Client: The target is a tRNA-binding domain-containing protein from Actinomycetota.

Target sequence: MGVQESPGRLPDVAPADFARLDLRVGRIVEVRDFPTARRPAWRLTIDFGPTIGALTTSAQVTNYPRAELLGRLAIAAINLGVRQIGPVRSECLVLGAVDPDGVVTLLEVPEGTAIGLRIA

Starting nanobody, numbered sequentially along its chain: QVQLQESGGGLVQPGGSLRLSCTASESISSFYAMGWYRQISGKERELVARIYSGGSLTDYSDSVKGRFTITRDNTKNTVYLQMNSLKRGDTAVYYCNAARFRDGETEDIWGQGTQVTVSS

Predicted structure:
């Protein structure tokens, strides 16, 4: 029985390196079209609670209809800096699992999880 | 019921400046975004500037970039639009907008509008 050909384990990092990522629970409060995107994408506004506020991003999650995204809890990295993506700036990165076809399955937390909580 | 009170419109010569103010009847921290839209006679309402509650980013239409600045003062529940180097093409009714997510849907709240006229 042979070893599968999927990508192998990434090299180790220090636990302190992981702790420097600021991963938060947020709620998607706005889903806008992004017709100029090079790959199909939504523009999302995500509310991370009163301390952080709402941030904007683009995400290649058009496999989710607008109705399934609006109001959904999401997990995002919020301290990767501002990135320019075409005419749009992204302030956070929404996390998901990417299959070999490039389809994203969003990470989830149970409904009722408090907005703004840090992921450790 | 949230009310948005606009002020600061008026008649100004080309090259002049105006500062619009929009004060909300409740804390603006409950809105993920606030902004200014304008309606030039005979055209659809268009975005001028938008500010997000958590972001260091603001959205500006291309036609006003470098001339207009949107700012927010949470302690006064007020959003400002500083309009410099005004042109005849900036003549429009300017509307304040506040957006929040409530009961599973995005809610947009609009002011009554304030006229800005740029004429010699």

Consultant: All structures and binding outcomes here are computer predictions, not measurements.

Client: Which way does S56R, in the binder's CDR2, move binding?

Consultant: Upward: predicted binding improves, making this the best design so far. S56 has no steady contact, while the arginine sits near the target's R89, a like charge, which does not explain the gain. Binder S53 does acquire a hydrogen bond to the backbone of target G49, so the benefit may be indirect.

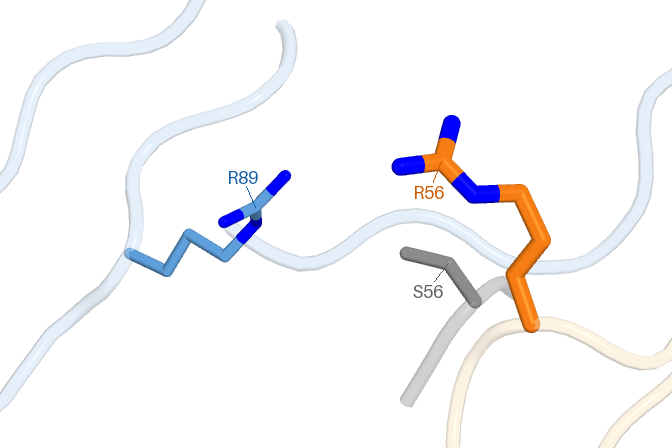
S56R near target R89, with the old side chain gray, the new one orange and the target's residues blue. Each close-up shows one of several predicted models, with close polar atoms joined by dashes; only those that persist from model to model count as bonds in the text.

Client: If S29G+Y52M, in CDR1 and CDR2, were the only difference from that design, would binding stay the same?

Consultant: No, it is predicted to drop sharply. Glycine gives up the contact of S29 with target P50. Y52 lies against target E30, T45 and A54 and hydrogen-bonds to E30, whereas methionine rests on T56 in a shifted pose. A flexible chain may replace the ring poorly, but either substitution could be responsible.

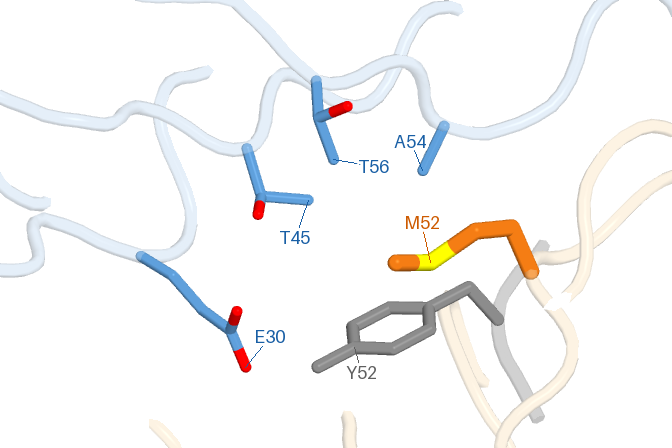
Y52M with target E30, T45, A54 and T56.

Client: If the binder carried Y32R+F101E, would it bind more strongly?

Consultant: No, predicted binding is far weaker, with no reliable pose. Binder Y32, in CDR1, touches target V29 and D47, and F101, in CDR3, lies across target R27, V29, L70 and G71. Charged replacements probably suit this partly hydrophobic surface badly, though their effects cannot be separated here.

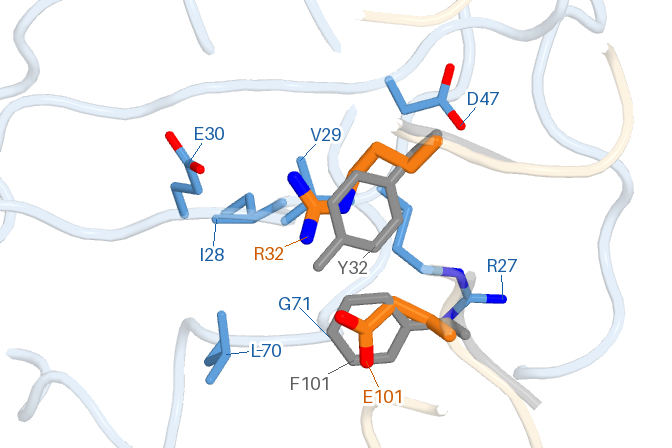
Y32R+F101E with target R27, V29, D47, L70 and G71.

Client: Does S53L, in CDR2, weaken or strengthen binding?

Consultant: It greatly weakens predicted binding, and the placement becomes uncertain. S53 hydrogen-bonds to the backbone of target G49, and its own backbone pairs with that of target A54. Leucine lacks the hydroxyl and is probably too bulky for such a close approach.

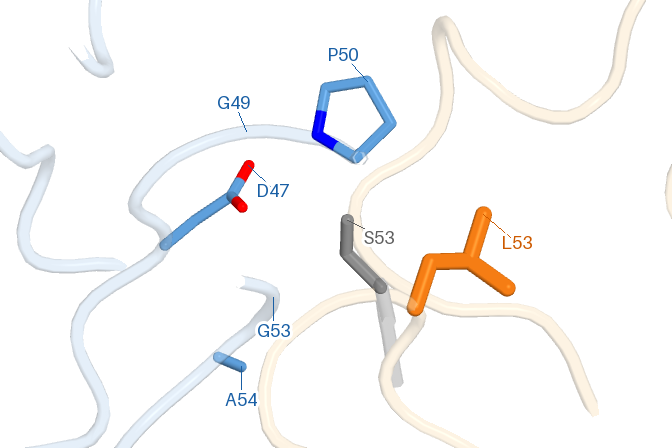
S53L with target G49, P50, G53 and A54.

Client: And which direction does binding take with S53D?

Consultant: Steeply downward in the prediction, again without a trustworthy pose. Aspartate is polar, but cannot donate a hydrogen bond as serine does. Its charge may also be unwelcome near the target's backbone oxygens and D47.

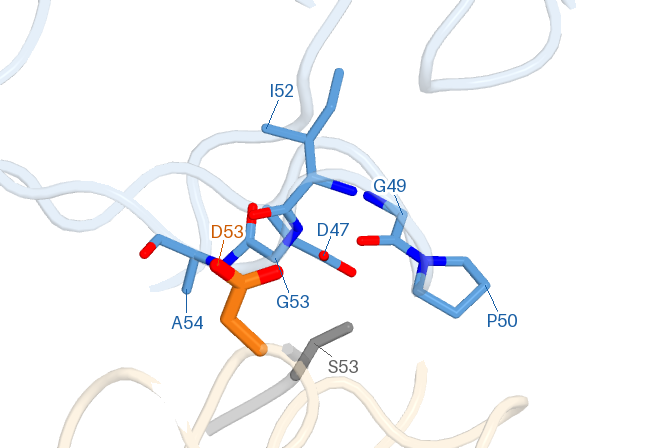
S53D with target D47, G49, G53 and A54.

Client: Would Y32P+S53I leave binding unchanged?

Consultant: No, computed binding falls heavily, and no clear pose emerges. Proline removes the ring that meets target V29 and D47, and isoleucine puts branched bulk where serine bonds to the target's backbone. Either could be enough.

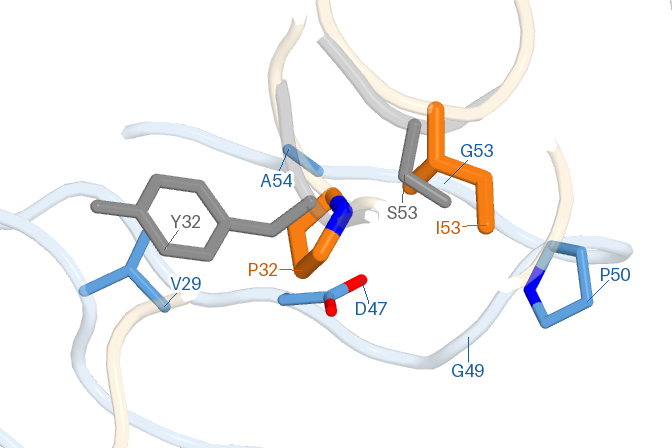
Y32P+S53I with target V29, D47, G49 and A54.

Client: Would S29N+Y52F make binding stronger?

Consultant: Yes, it is predicted to be stronger, and this becomes the best design so far. N29 keeps the contact with target P50. F52 still lies against target T45 and A54, but loses tyrosine's hydrogen bond and packing with E30. The hydroxyl therefore seems dispensable, although these contacts do not explain the gain, and neither substitution can take the credit alone.

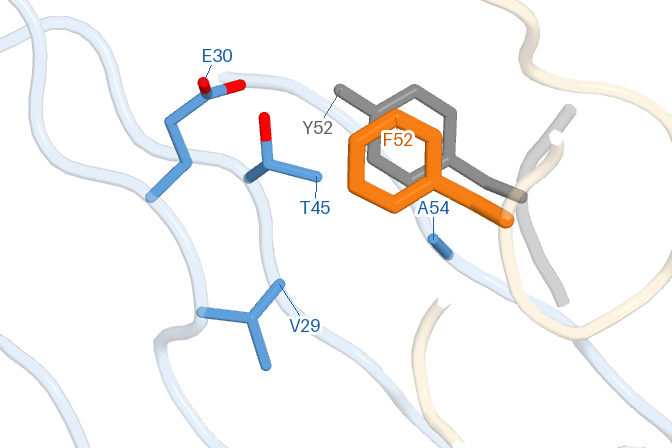
Y52F with target V29, E30, T45 and A54.

Client: Does R56H strengthen or weaken that design?

Consultant: It weakens predicted binding considerably. In the best design so far, binder R56 forms a salt bridge with target E91 and hydrogen-bonds to the backbone of A54, despite the nearby R89. Histidine makes only a backbone hydrogen bond to E91. The pose shifts, and binder N29 leaves target P50 while F52 leaves A54. Arginine's reach and charge probably both help.

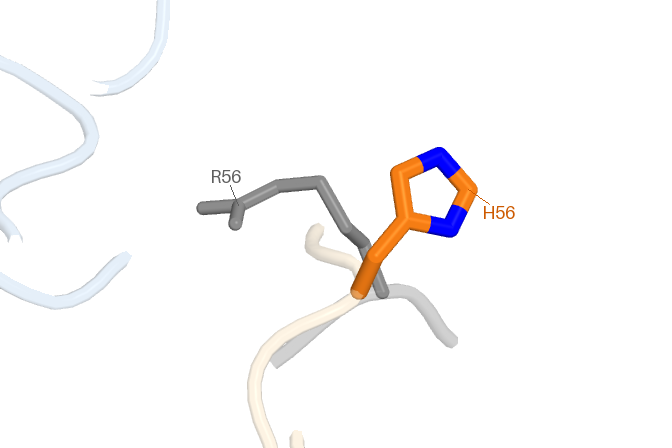
R56H, with no target residue close enough to be drawn.

Client: Where does Y32R by itself take binding?

Consultant: Far downward, with no dependable pose predicted. Arginine could in principle pair with target D47, but that apparently cannot replace a ring lying on V29. Since this substitution is damaging alone, the earlier pair tells us little about F101E.

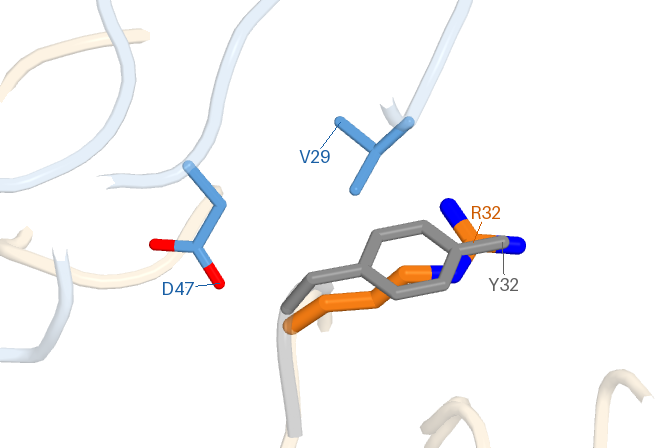
Y32R with target V29 and D47.

Client: With L57S in CDR2 as the only change, would binding hold level?

Consultant: No, it is predicted to rise, giving a new best design so far. Leucine only packs against target T56. Serine keeps that contact and hydrogen-bonds to T56 and E91, so a small hydroxyl seems to suit this polar spot. The pose also shifts: binder Y32 leaves target D47 to touch and hydrogen-bond with E30, while binder F52 loses target A54 and S53 loses a bond to D47.

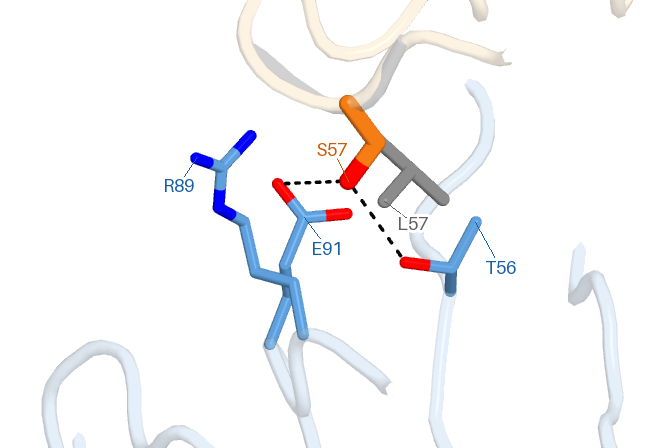
L57S with target T56, R89 and E91.

Client: Would adding Y32N tighten binding?

Consultant: No, modelled binding is much weaker, and the pose is unresolved. Y32 now lies on target V29 and E30 and hydrogen-bonds to E30. Asparagine can form hydrogen bonds too, but is probably too short and polar to cover that surface.

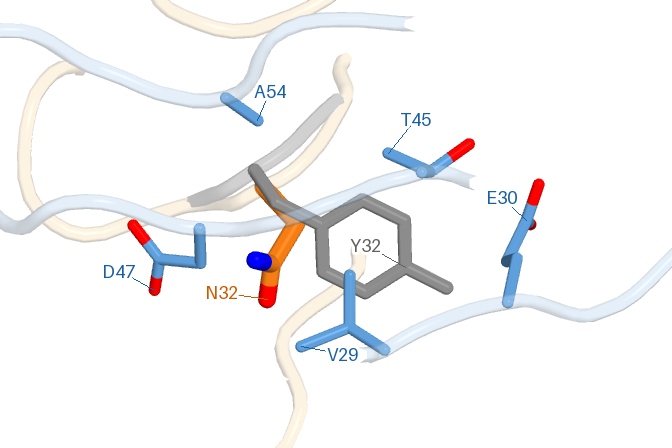
Y32N with target V29, E30 and T45.

Client: Is binding weaker or stronger with Y32W?

Consultant: Neither; predicted binding is about steady, so tyrosine stays. Tryptophan keeps the packing on target V29 and E30 and reaches T45, but loses the hydrogen bond to E30. This suggests that a broad aromatic face matters more than that bond.

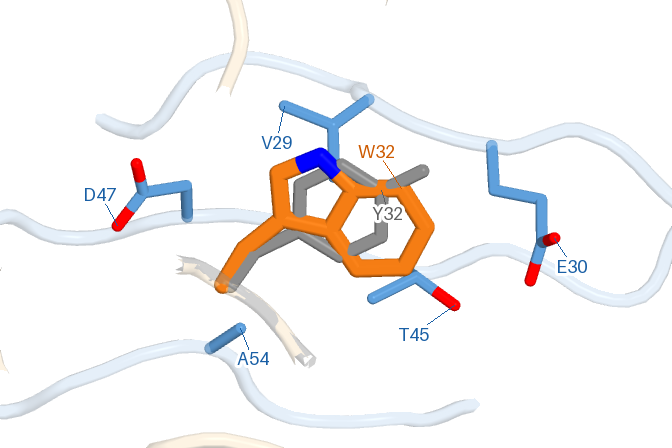
Y32W with target V29, E30 and T45.

Client: What direction does Y32I+S53D give?

Consultant: Sharply downward in the prediction, with no convincing placement. Isoleucine offers no flat ring for target V29 and E30, and aspartate replaces a serine that now bonds to the backbone of target A54. S53D is already harmful alone in an earlier design, so isoleucine cannot be judged separately.

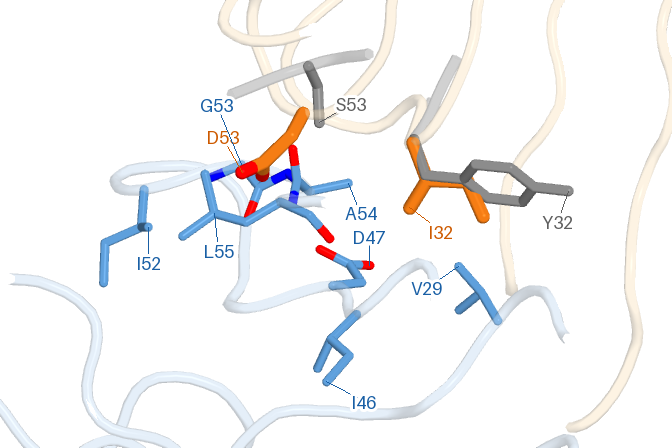
Y32I+S53D with target V29, D47, G53 and A54.

Client: Would binding remain the same with S57H+T58S, both in CDR2?

Consultant: No, a large decrease is predicted. Histidine touches target T56 and E91 and retains the hydrogen bond to E91, but loses the one to T56. Binder position 58 has no steady contact before or after. The pose moves, taking binder Y32 off target E30 and F52 off T56. Histidine's bulk is a plausible cause, though T58S could act indirectly.

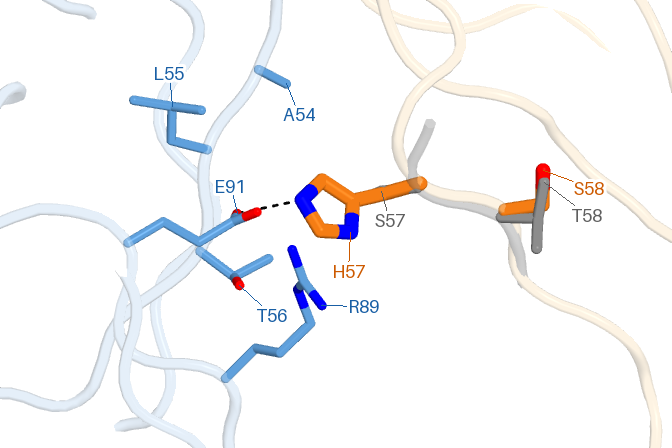
S57H+T58S with target L55, T56, R89 and E91.

Client: Would G54D, also in CDR2, give stronger binding?

Consultant: No, it is expected to be far weaker, with no credible pose. Binder G54 makes a backbone-to-backbone hydrogen bond with target A54. An aspartate may crowd that approach or distort the loop, and it could bring negative charge near target E91.

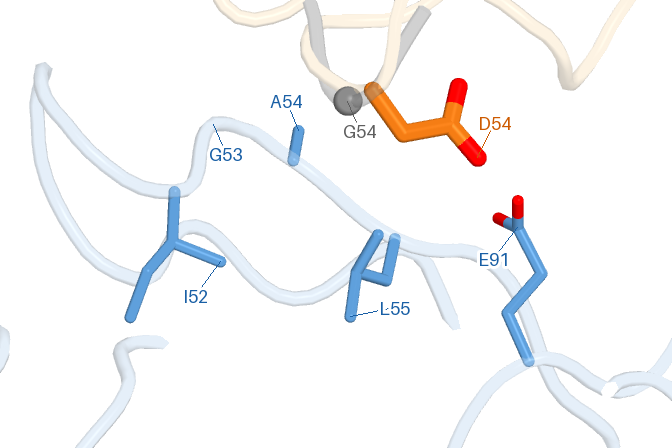
G54D with target G53, A54, L55 and E91.

Client: Does F52Q weaken or strengthen binding?

Consultant: It weakens predicted binding markedly. F52 lies against target T45 and T56, and glutamine hydrogen-bonds to them instead. Binder D59 gains a salt bridge with target R43, but S57 loses target T56, and R56 loses its backbone hydrogen bond to target R89. The new polar contacts apparently cannot make up for the ring and these neighboring losses.

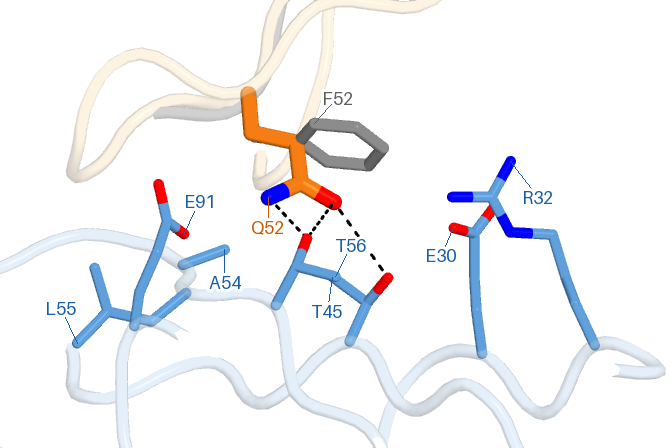
F52Q with target T45, A54 and T56.

Client: Which way does binding go with D59N, at the end of CDR2?

Consultant: Downward, by a large predicted margin. The salt bridge from binder D59 to target R32 becomes a neutral hydrogen bond. Asparagine is nearly the same size and shape, so the lost charge is the likely reason.

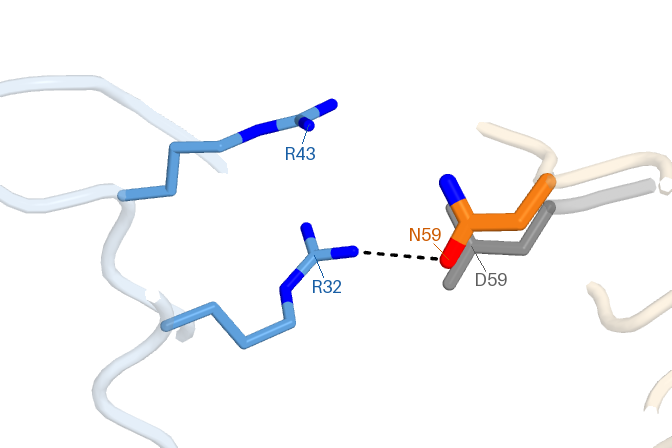
D59N with target R32 and R43.

Client: Which design is best overall?

Consultant: The one carrying S29N+Y52F+S56R+L57S. It is predicted to bind far better than the starting nanobody, and its interface is modelled with confidence.

Final sequence: QVQLQESGGGLVQPGGSLRLSCTASESINSFYAMGWYRQISGKERELVARIFSGGRSTDYSDSVKGRFTITRDNTKNTVYLQMNSLKRGDTAVYYCNAARFRDGETEDIWGQGTQVTVSS

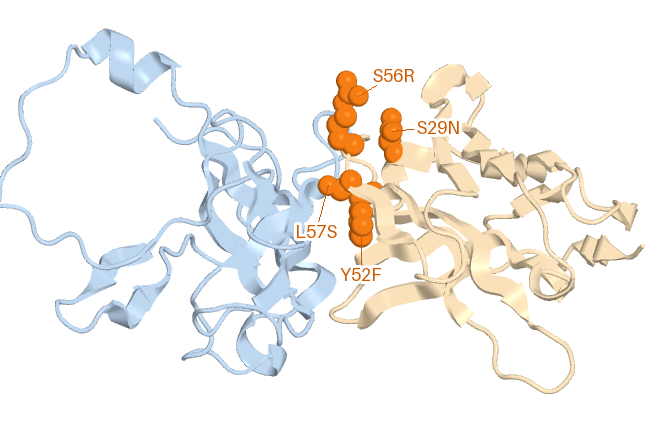
The final complex, with the target pale blue, the binder pale orange and the side chains that differ from the start as orange spheres.

Client: What does this target want from a binder?

Consultant: The predictions favor aromatic rings against its strands: tyrosine or tryptophan at binder position 32, over target V29 and E30, and phenylalanine at 52, over target T45 and T56. Binder F101 covers target R27, V29, L70 and G71, N29 touches target P50, and R50 forms a salt bridge with target E30, though none of these is tested alone.

In CDR2, they favor small residues where the chains come close: binder S53 and G54 against the backbone of target A54, and S57 bonding to target T56 and E91. They also favor a negative charge at binder 59, facing target R32, and arginine at 56, although its contacts vary with the pose.

They argue against arginine or asparagine at binder 32, glutamine at 52, leucine at 53, aspartate at 53 or 54, histidine at 56, and neutralizing D59.